# Editing an antibody Fv against a Sphingomonas STAS/SEC14 protein

The starting design is an antibody Fv that lies across helices, strands and loops of its target, a STAS/SEC14 domain-containing protein from Sphingomonas. All structures and binding outcomes here are predictions, with no experimental measurements behind them.

Target: MSIDAYSINVDPSRHLVDIAVRGLWTVETVSRYRTDIAQVIGTLRAHGCAVGQHLTLLDITGFIVQVQEVTALLAGMAAEPEFATRCAAIVVEAPLLRMQARRVLPHYGVFAERGPALEWLLSDRPAAPE

Starting design: VH: QVQLVQSGAEVKKPGSSVKVSCKASGYTFTNREIHWVRQAPGQGLEWMGWIALDDGDTQYNEKFKGRVTITADKSTSTAYMELSSLRSEDTAVYYCARQEKGILYWGQGTTVTVSS VL: DIQMTQSPSSLSASVGDRVTITCKASQNINIYLAWYQQKPGKAPKSLISSARYRQSGVPSRFSGSGSGTDFTLTISSLQPEDFATYFCQQYSSFPWTFGQGTKVEIK

Backbone model:
């Protein structure tokens, strides 16, 4: 069975990176993913989106439990300034995993479904009415 | 427009409990976590915990574990923070707050005074 | 817990001065740092999130920088309405923690 380990769709007009991840990853998968995300961030810069200014949708509903080496590499990547995001939403279908995501990723919005996550990311309602 | 409206000021005796309410209004947000933060007079801000309004999931700052209980009524979009076994050092302004896209929406604050 | 240490704890400045406030985290928090302004008797107001993202309605004289453990808030030309207490906050991990504050006073 040939299933892509991830898909990355970019909407430059909205500064949005839409990521879906699937299956069991290897170290090589993380390396390839890192390269592809860096290229997407470069594309966004060409459209006037500075590093750290884009929105991220991260759909992990297709992800299964990863080996420790893979999770460490992904955590390391997420800590790098190059991969910083202004605002992120994570889509996690299972309730226990959503509770865990809230604890590990306090800077992410946590959702059960893609629709509400996208609506939240794309809303034009700023916090500070003046 | 999301607004957080808190209950009024309280004066309490040591050893008693206080329960502060925080009503959220607005329907455009799908992530509805409410955080509680306090500020003692002349001091900084201290995070107490949060509740997710959709499923009641909570997390507490270990400093308050055992004395703080955060609850919610999903039908009224209201969160509650109850602090028990009050001490004079619990005198503070208690805020509810919500983080959306790096922006905090703060309630107006509730002053709790604990004195004999 | 991640400790946030601000410098200075207070400062005196004149209108038009450039003011710099620093915040140091006890461990790497990436860019997940916010800056707040608080005036007496008021709830804090968010100025900057993600270390450098200025909130809507915040004047351009406010800027933030840094990543990892060292962060700076700069007010390029201090105005009368800027005399307040400023706090940093990390939101990289729970518990959320705040700096002790920097009071900016008129000279």
């Amino acid at each position: 069975m040939s299933i892509d380990a991830y898909s990355i769709n970019v909407d430059p007009s909205r500064h949005l990176v839409d990521i879906a991840v699937r299956g069991l990853w290897t170290v090589e998968t993380v390396s390839r993913y890192r390269t592809d995300i860096a290229q997407v961030i470069g594309t966004l810069r060409a459209h006037g989106c500075a590093v750290g200014q884009h929105l991220t949708l991260l759909d992990i509903t297709g992800f299964i439990v990863q080996v420790q080496e893979v999770t460490a590499l992904l955590a390391g990547m997420a800590a790098e300034p190059e991969f910083a995001t202004r605002c992120a939403a994570i889509v996690v279908e299972a309730p226990l995993l959503r509770m865990q995501a809230r604890r590990v990723l306090p800077h992410y919005g946590v959702f059960a479904e893609r629709g509400p996550a996208l609506e939240w990311l794309l809303s034009d309602r700023p916090a500070a009415p003046e | 427009q999301v607004q957080l409206v808190q209950s009024g000021a309280e004066v309490k005796k040591p050893g008693s409990s206080v329960k502060v309410s925080c009503k959220a209004s607005g329907y455009t947000f799908t992530n509805r976590e409410i955080h509680w933060v306090r500020q003692a007079p002349g001091q900084g801000l201290e995070w107490m915990g949060w509740i997710a309004l959709d499923d009641g999931d909570t997390q507490y700052n270990e400093k308050f574990k055992g004395r703080v209980t955060i609850t919610a009524d999903k039908s009224t979009s209201t969160a509650y923070m109850e602090l028990s076994s009050l001490r004079s050092e619990d005198t503070a302004v208690y805020y509810c707050a919500r983080q959306e896209k790096g922006i905090l929406y703060w309630g107006q604050g509730t002053t709790v005074t604990v004195s004999s | 817990d991640i400790q946030m240490t601000q410098s200075p704890s207070s400062l005196s400045a004149s209108v038009g001065d450039r003011v710099t406030i620093t915040c140091k985290a006890s461990q790497n928090i990436n860019i997940y740092l916010a800056w707040y302004q608080q005036k007496p008797g008021k709830a804090p107001k968010s100025l900057i999130s993600s270390a450098r993202y200025r909130q809507s309605g915040v004047p351009s004289r406010f800027s933030g920088s840094g990543s990892g453990t060292d962060f700076t808030l700069t007010i390029s030309s201090l105005q009368p309405e800027d005399f307040a207490t400023y706090f940093c906050q990390q939101y990289s991990s729970f518990p959320w923690t705040f700096g002790q504050g920097t009071k900016v006073e008129i000279k």

Numbering is sequential along each chain, and residues without a VH or VL label are the target's. VH Glu33, Asp54, Asp55 and Asp57 form salt bridges with target Arg102, while VH Lys101 in CDR-H3 reaches the region around Trp120. VL aromatic rings rest against target Arg86, Pro106 and His107.

## Step 1

How do VL isoleucine 31 to valine and VL serine 50 to asparagine affect the bound state? Its predicted stability is about the same, so neither edit is kept.

VL Val31 in CDR-L1 only grazes Ala84, where isoleucine fits closely. VL Asn50 in CDR-L2 turns a faint Arg86 contact into packing and hydrogen-bonds to the Thr85 and Arg86 backbone. Gain and loss may cancel.

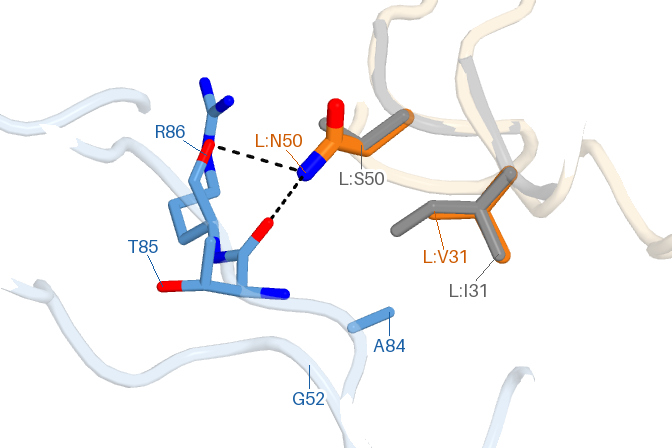
VL serine 50 to asparagine and isoleucine 31 to valine near target Ala84, Thr85 and Arg86, with old side chains gray, new ones orange and target residues blue. Only one of the repeated predictions is pictured each time, with dashes for its possible hydrogen bonds; the description keeps to bonds found in a majority of the models.

## Step 2

What would you anticipate from VH asparagine 31 to lysine with VL arginine 52 to proline? Essentially no change in predicted binding, and the working design stands.

VH Lys31 in CDR-H1 loosens the contact with Phe111. VL Pro52 gives up arginine's hydrogen bond to the Val51 backbone and merely brushes Gln53. Neither original contact appears essential.

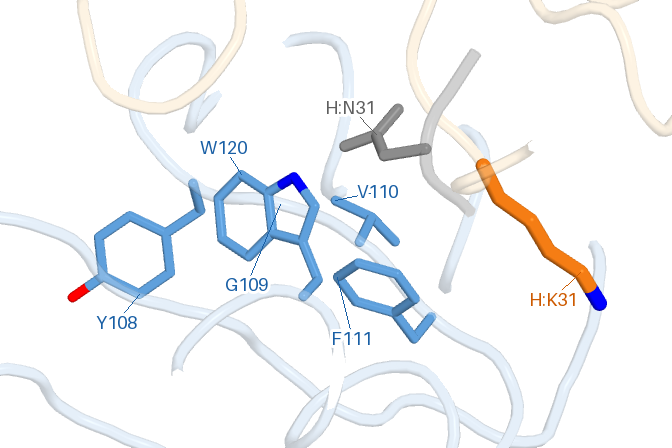
VH asparagine 31 to lysine, with target Tyr108, Phe111 and Trp120.

## Step 3

Do VH asparagine 31 to aspartate and VH leucine 104 to phenylalanine make the association less stable? No, modelled stability is similar, and both are set aside.

VH Asp31 keeps little of asparagine's contact with Phe111, and neither residue at VH 104 engages the target consistently. New packing elsewhere, VL Arg52 against Pro129 and VL Trp96 against Pro106, brings no net benefit.

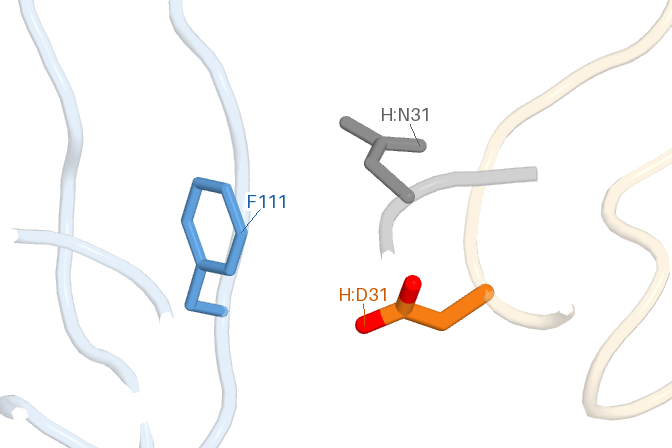
VH asparagine 31 to aspartate beside target Phe111, with the old binder overlaid on the new pose.

## Step 4

Are VH threonine 30 to leucine and VL isoleucine 31 to leucine likely to strengthen binding? No, they are predicted to be neutral and are not kept.

VH Leu30 loses a marginal contact with Phe111. VL Leu31 lies against Ala84 just as the similarly sized isoleucine does. Elsewhere, VH Arg32 meets Trp120, while VH Lys101 loses a hydrogen bond to Ser123.

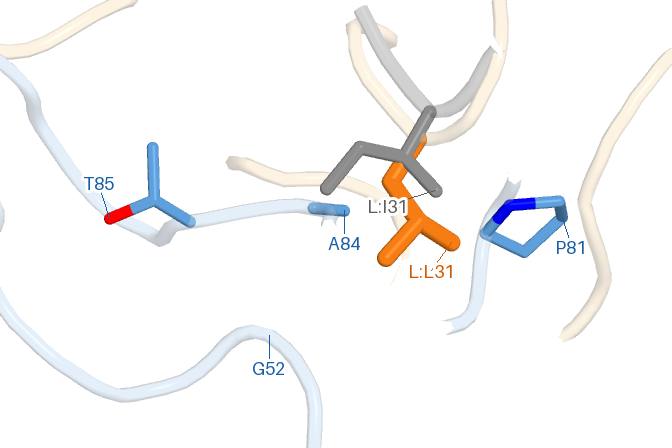
VL isoleucine 31 to leucine, with target Pro81, Ala84 and Thr85.

## Step 5

What is the expected affinity change for VL serine 92 to phenylalanine with VL serine 93 to tryptophan? None to speak of, so the serines stay.

These CDR-L3 serines only skim the target. VL Phe92 settles against Ala79 and His107, and VL Trp93 against Val104 and Pro106. The contacts do not explain why this extra packing earns nothing.

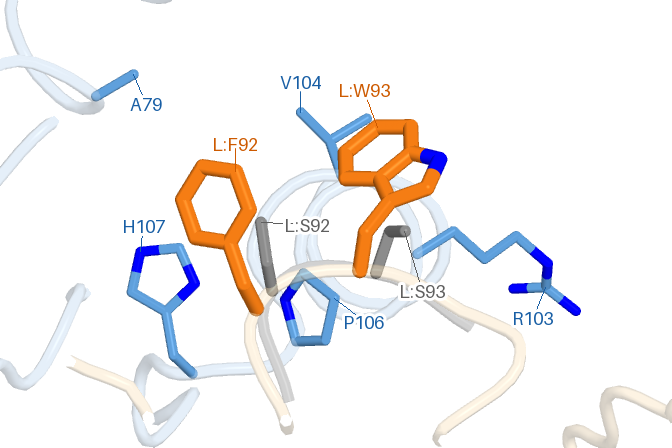
VL serine 92 to phenylalanine and serine 93 to tryptophan, with target Ala79, Val104, Pro106 and His107.

## Step 6

What would you expect VH phenylalanine 29 to tyrosine and VH aspartate 54 to asparagine to do to binding strength? Probably nothing, according to the prediction, and neither is carried forward.

VH 29 has no lasting target contact either way. Neutral VH Asn54 in CDR-H2 loses the salt bridge to Arg102, which neighbouring acidic residues may cover for. VL Tyr53 gains contact with Gly52, and VH Lys101 loses a hydrogen bond to Ser123.

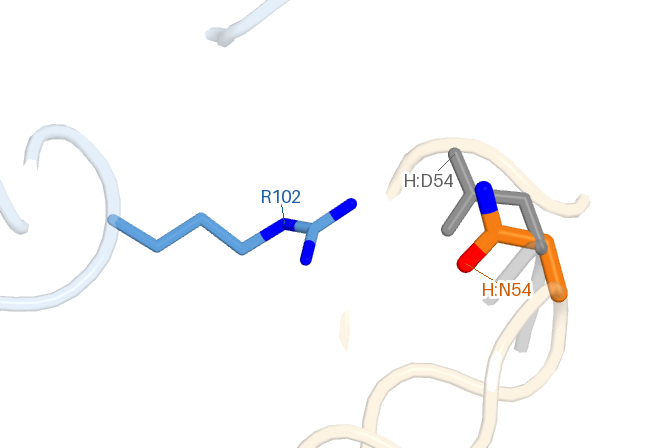
VH aspartate 54 to asparagine beside target Arg102.

## Step 7

What impact do VL serine 56 to alanine and VL serine 92 to aspartate have on the bound state? Its computed stability is essentially unaltered, and the working design stands.

VL 56 trades glancing contacts with Pro126 and Ala128 for one with Ala127. VL Asp92, like serine, only brushes Pro106 and His107, so its charge seems to find no partner.

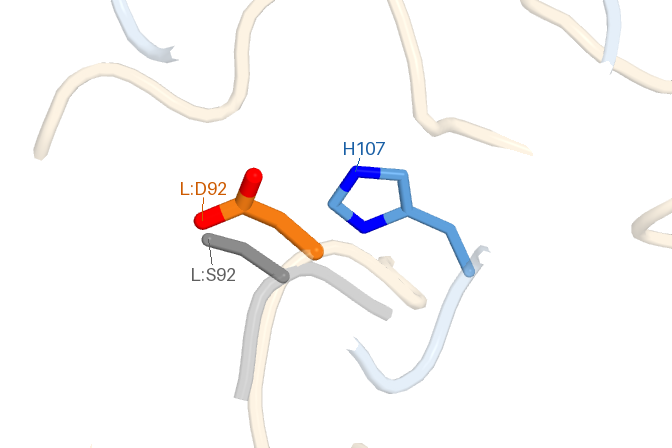
VL serine 92 to aspartate beside target His107.

## Step 8

If you try VH glutamine 99 to arginine and VH lysine 101 to glycine, what outcome do you anticipate? An improvement in predicted binding, and both enter the working design.

In CDR-H3, VH Gln99 hardly reaches Pro106, whereas VH Arg99 hydrogen-bonds to the backbone of Pro106, His107 and Tyr108. Arginine's long, donor-rich side chain suits exposed carbonyls. VH Gly101 surrenders lysine's packing and hydrogen bonds around Trp120, but may let the loop bend differently.

The Fv repositions: VH Asp55 gains a salt bridge to Arg98, VL Arg54 gains a backbone hydrogen bond with Ala127, and VL Ile31 loses its packing against Ala84. Neither edit can be credited alone.

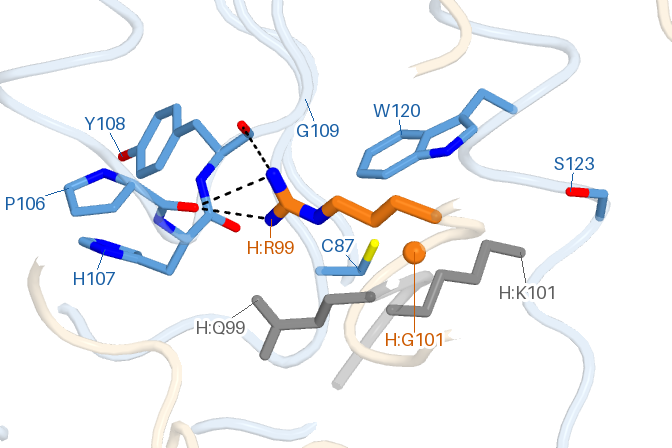
VH lysine 101 to glycine and glutamine 99 to arginine, with target Pro106, His107, Tyr108 and Trp120.

## Step 9

Do VH asparagine 31 to serine and VH glycine 101 to serine destabilise the association? No, predicted stability is about the same, and neither is adopted.

VH 31 only grazes Phe111 before and after. VH Ser101 firms up glycine's faint contact with Cys87 and hydrogen-bonds to the Trp120 and Ser123 backbone, while VH Glu100 also bonds to Ser123. These bonds may only repay the cost of displacing water.

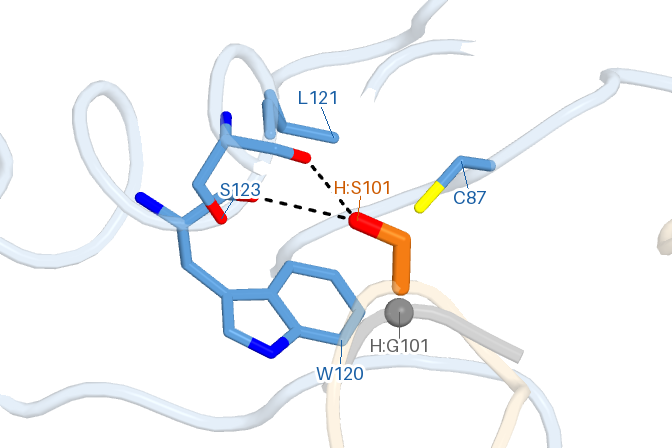
VH glycine 101 to serine, with target Cys87, Trp120 and Ser123.

## Step 10

Are VH arginine 32 to tyrosine and VH glutamate 100 to aspartate likely to strengthen binding? Yes, that is the prediction, and both join the working design.

VH Tyr32 lies against Trp120, as arginine does, but offers an uncharged aromatic ring. VH Asp100 exchanges slight contacts with Trp120 and Ser123 for a place against the oppositely charged Arg125.

The binder moves, bringing VH Tyr105 onto Pro126, Ala128 and Pro129. VL Tyr53 loses contacts with Gly52 and Gln53, and VL Arg54 loses its bond to Ala127. The gain could stem from either edit or both.

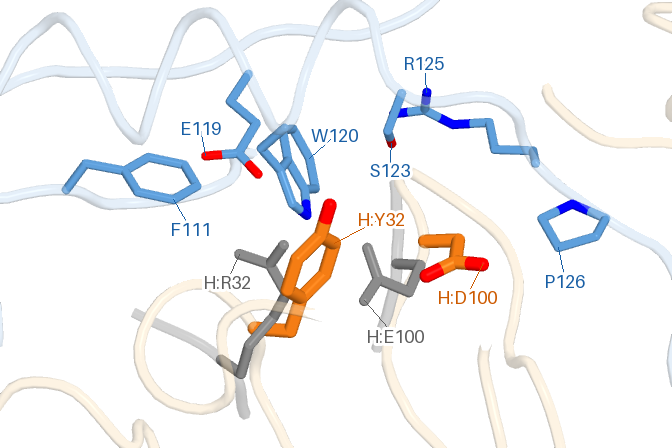
VH arginine 32 to tyrosine and glutamate 100 to aspartate, with target Trp120, Ser123 and Arg125.

## Step 11

What affinity change is expected from VH aspartate 54 to proline with VL serine 56 to asparagine? None of note is predicted, so the working design stays.

VH Pro54 abandons the Arg102 salt bridge, which again looks dispensable, and VL Asn56 remains marginal near Arg125. VH Val2 gains packing with Pro126 and VH Arg99 with His107, while VL Lys45 loses it with Ala127.

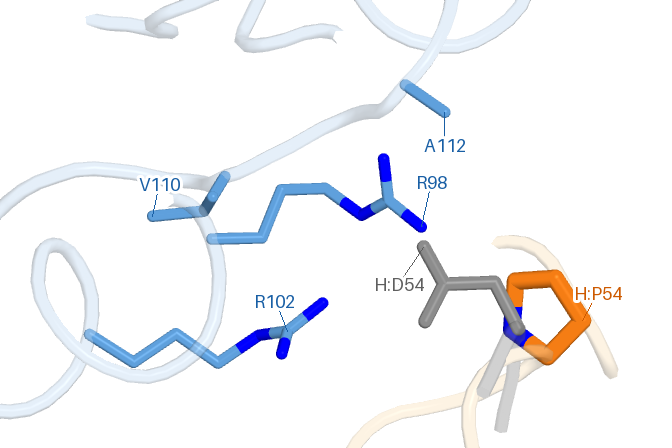
VH aspartate 54 to proline, with target Arg98 and Arg102.

## Step 12

What, if anything, should VH asparagine 31 to threonine and VH tyrosine 105 to glutamine do to binding strength? The prediction shows little difference, and both are dropped.

VH Thr31 preserves asparagine's Pro116 contact and Glu119 hydrogen bond, adding packing against Glu119 and Trp120. VH Gln105 lets go of the target's tail, Pro126 to Pro129. With hydrogen bonds also gained and lost elsewhere, the effects may offset each other.

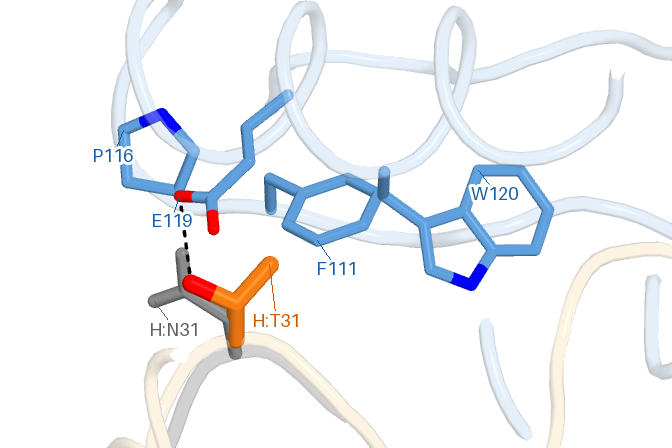
VH asparagine 31 to threonine, with target Pro116, Glu119 and Trp120.

## Step 13

How would you characterise the bound state after VH glycine 101 to serine and VL asparagine 30 to leucine? It is modelled as about equally stable, so neither is kept.

VH Ser101 now meets and hydrogen-bonds to Asp124, where glycine makes only faint contacts nearby. VL Leu30 rests against Ala79 and Pro81, replacing asparagine's light touch on Ala79 and Ala84. However, VH Tyr105 loses packing along the tail, possibly cancelling these gains.

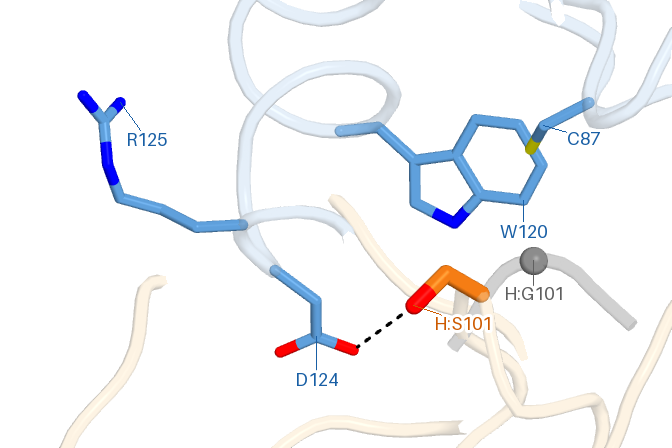
VH glycine 101 to serine, with target Trp120, Asp124 and Arg125.

## Step 14

What outcome would you anticipate from VH isoleucine 103 to threonine with VL phenylalanine 94 to tyrosine? Predicted binding improves, and the working design takes both.

VH Thr103 loses isoleucine's slight contact with Arg125, and VL Tyr94 keeps a ring against Pro106. These local contacts do not explain the gain. It may be indirect: VL Arg52 now hydrogen-bonds to the Val51 backbone, and the VL Ser56 backbone pairs with that of Arg125 and Ala127.

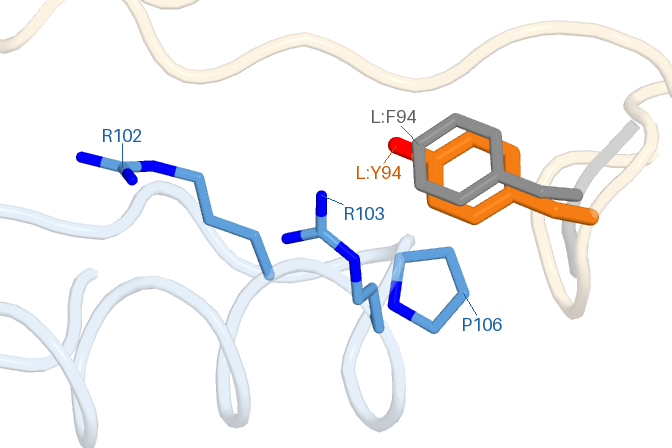
VL phenylalanine 94 to tyrosine, with target Arg102, Arg103 and Pro106.

## Step 15

Do VH tyrosine 32 to aspartate and VH aspartate 54 to methionine make the association less stable? Yes, it is predicted to be far less stable, and both are rejected.

VH Asp32 loses tyrosine's packing against Trp120 and hydrogen bond to Ser123. VH Met54 swaps the Arg102 salt bridge for contacts with Arg98, Phe111 and Ala112. As the Fv resettles, VH Asn31 loses Pro116 and Glu119, and VH Arg99 its bond to Trp120. New contacts, including a salt bridge from VH Asp100 to Arg125, do not compensate.

Since other replacements at VH 54 are tolerated, losing the tyrosine is the likelier cause, though methionine may also pull the binder out of place.

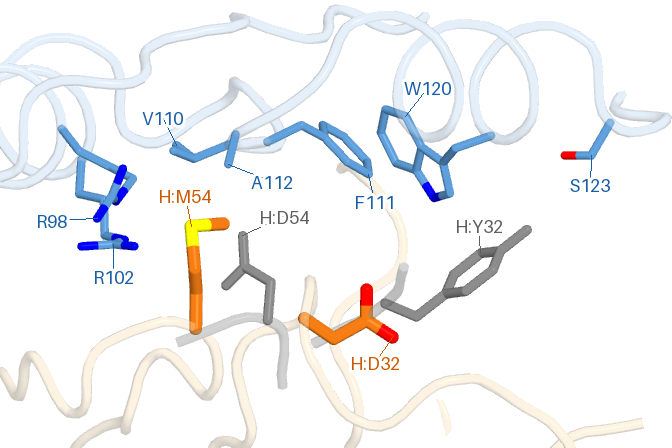
VH aspartate 54 to methionine and tyrosine 32 to aspartate, with target Arg102, Phe111, Trp120 and Ser123.

## What this target wants

The best design is the working design from step 14, predicted to bind far better than the start. It carries VH Tyr32, Arg99, Asp100, Gly101 and Thr103, together with VL Tyr94.

Final design: VH: QVQLVQSGAEVKKPGSSVKVSCKASGYTFTNYEIHWVRQAPGQGLEWMGWIALDDGDTQYNEKFKGRVTITADKSTSTAYMELSSLRSEDTAVYYCARRDGGTLYWGQGTTVTVSS VL: DIQMTQSPSSLSASVGDRVTITCKASQNINIYLAWYQQKPGKAPKSLISSARYRQSGVPSRFSGSGSGTDFTLTISSLQPEDFATYFCQQYSSYPWTFGQGTKVEIK

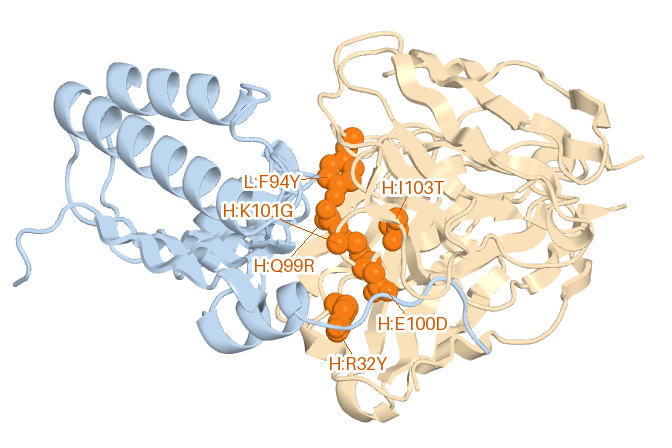
The whole final complex, with the target pale blue, the binder pale orange and side chains that differ from the start as orange spheres.

The predictions favor a long hydrogen-bond donor at VH 99 for the backbone from Pro106 to Tyr108, and an aromatic ring at VH 32 against Trp120. In CDR-H3 they also favor a short acid at VH 100 beside Arg125, a small residue at VH 101 and threonine at VH 103. These edits arrive in pairs, so their individual roles are inferences.

Around them, the favored design keeps VH Asp55 and Asp57 facing the target's basic patch of Arg98, Arg102 and Arg103. Tyrosines at VL 32, 53, 91 and 94 cover target Arg86, Pro106 and His107, and VL backbone hydrogen bonds hold the tail near Ala127.

VH 31 accepts varied side chains, and the salt bridge from VH 54 appears optional. Extra bulk at VL 92 and 93 brings no predicted benefit, nor do the variants with serine at VH 101. The clearest thing to avoid is a short acid at VH 32 combined with methionine at VH 54, a pairing that takes the aromatic partner away from Trp120.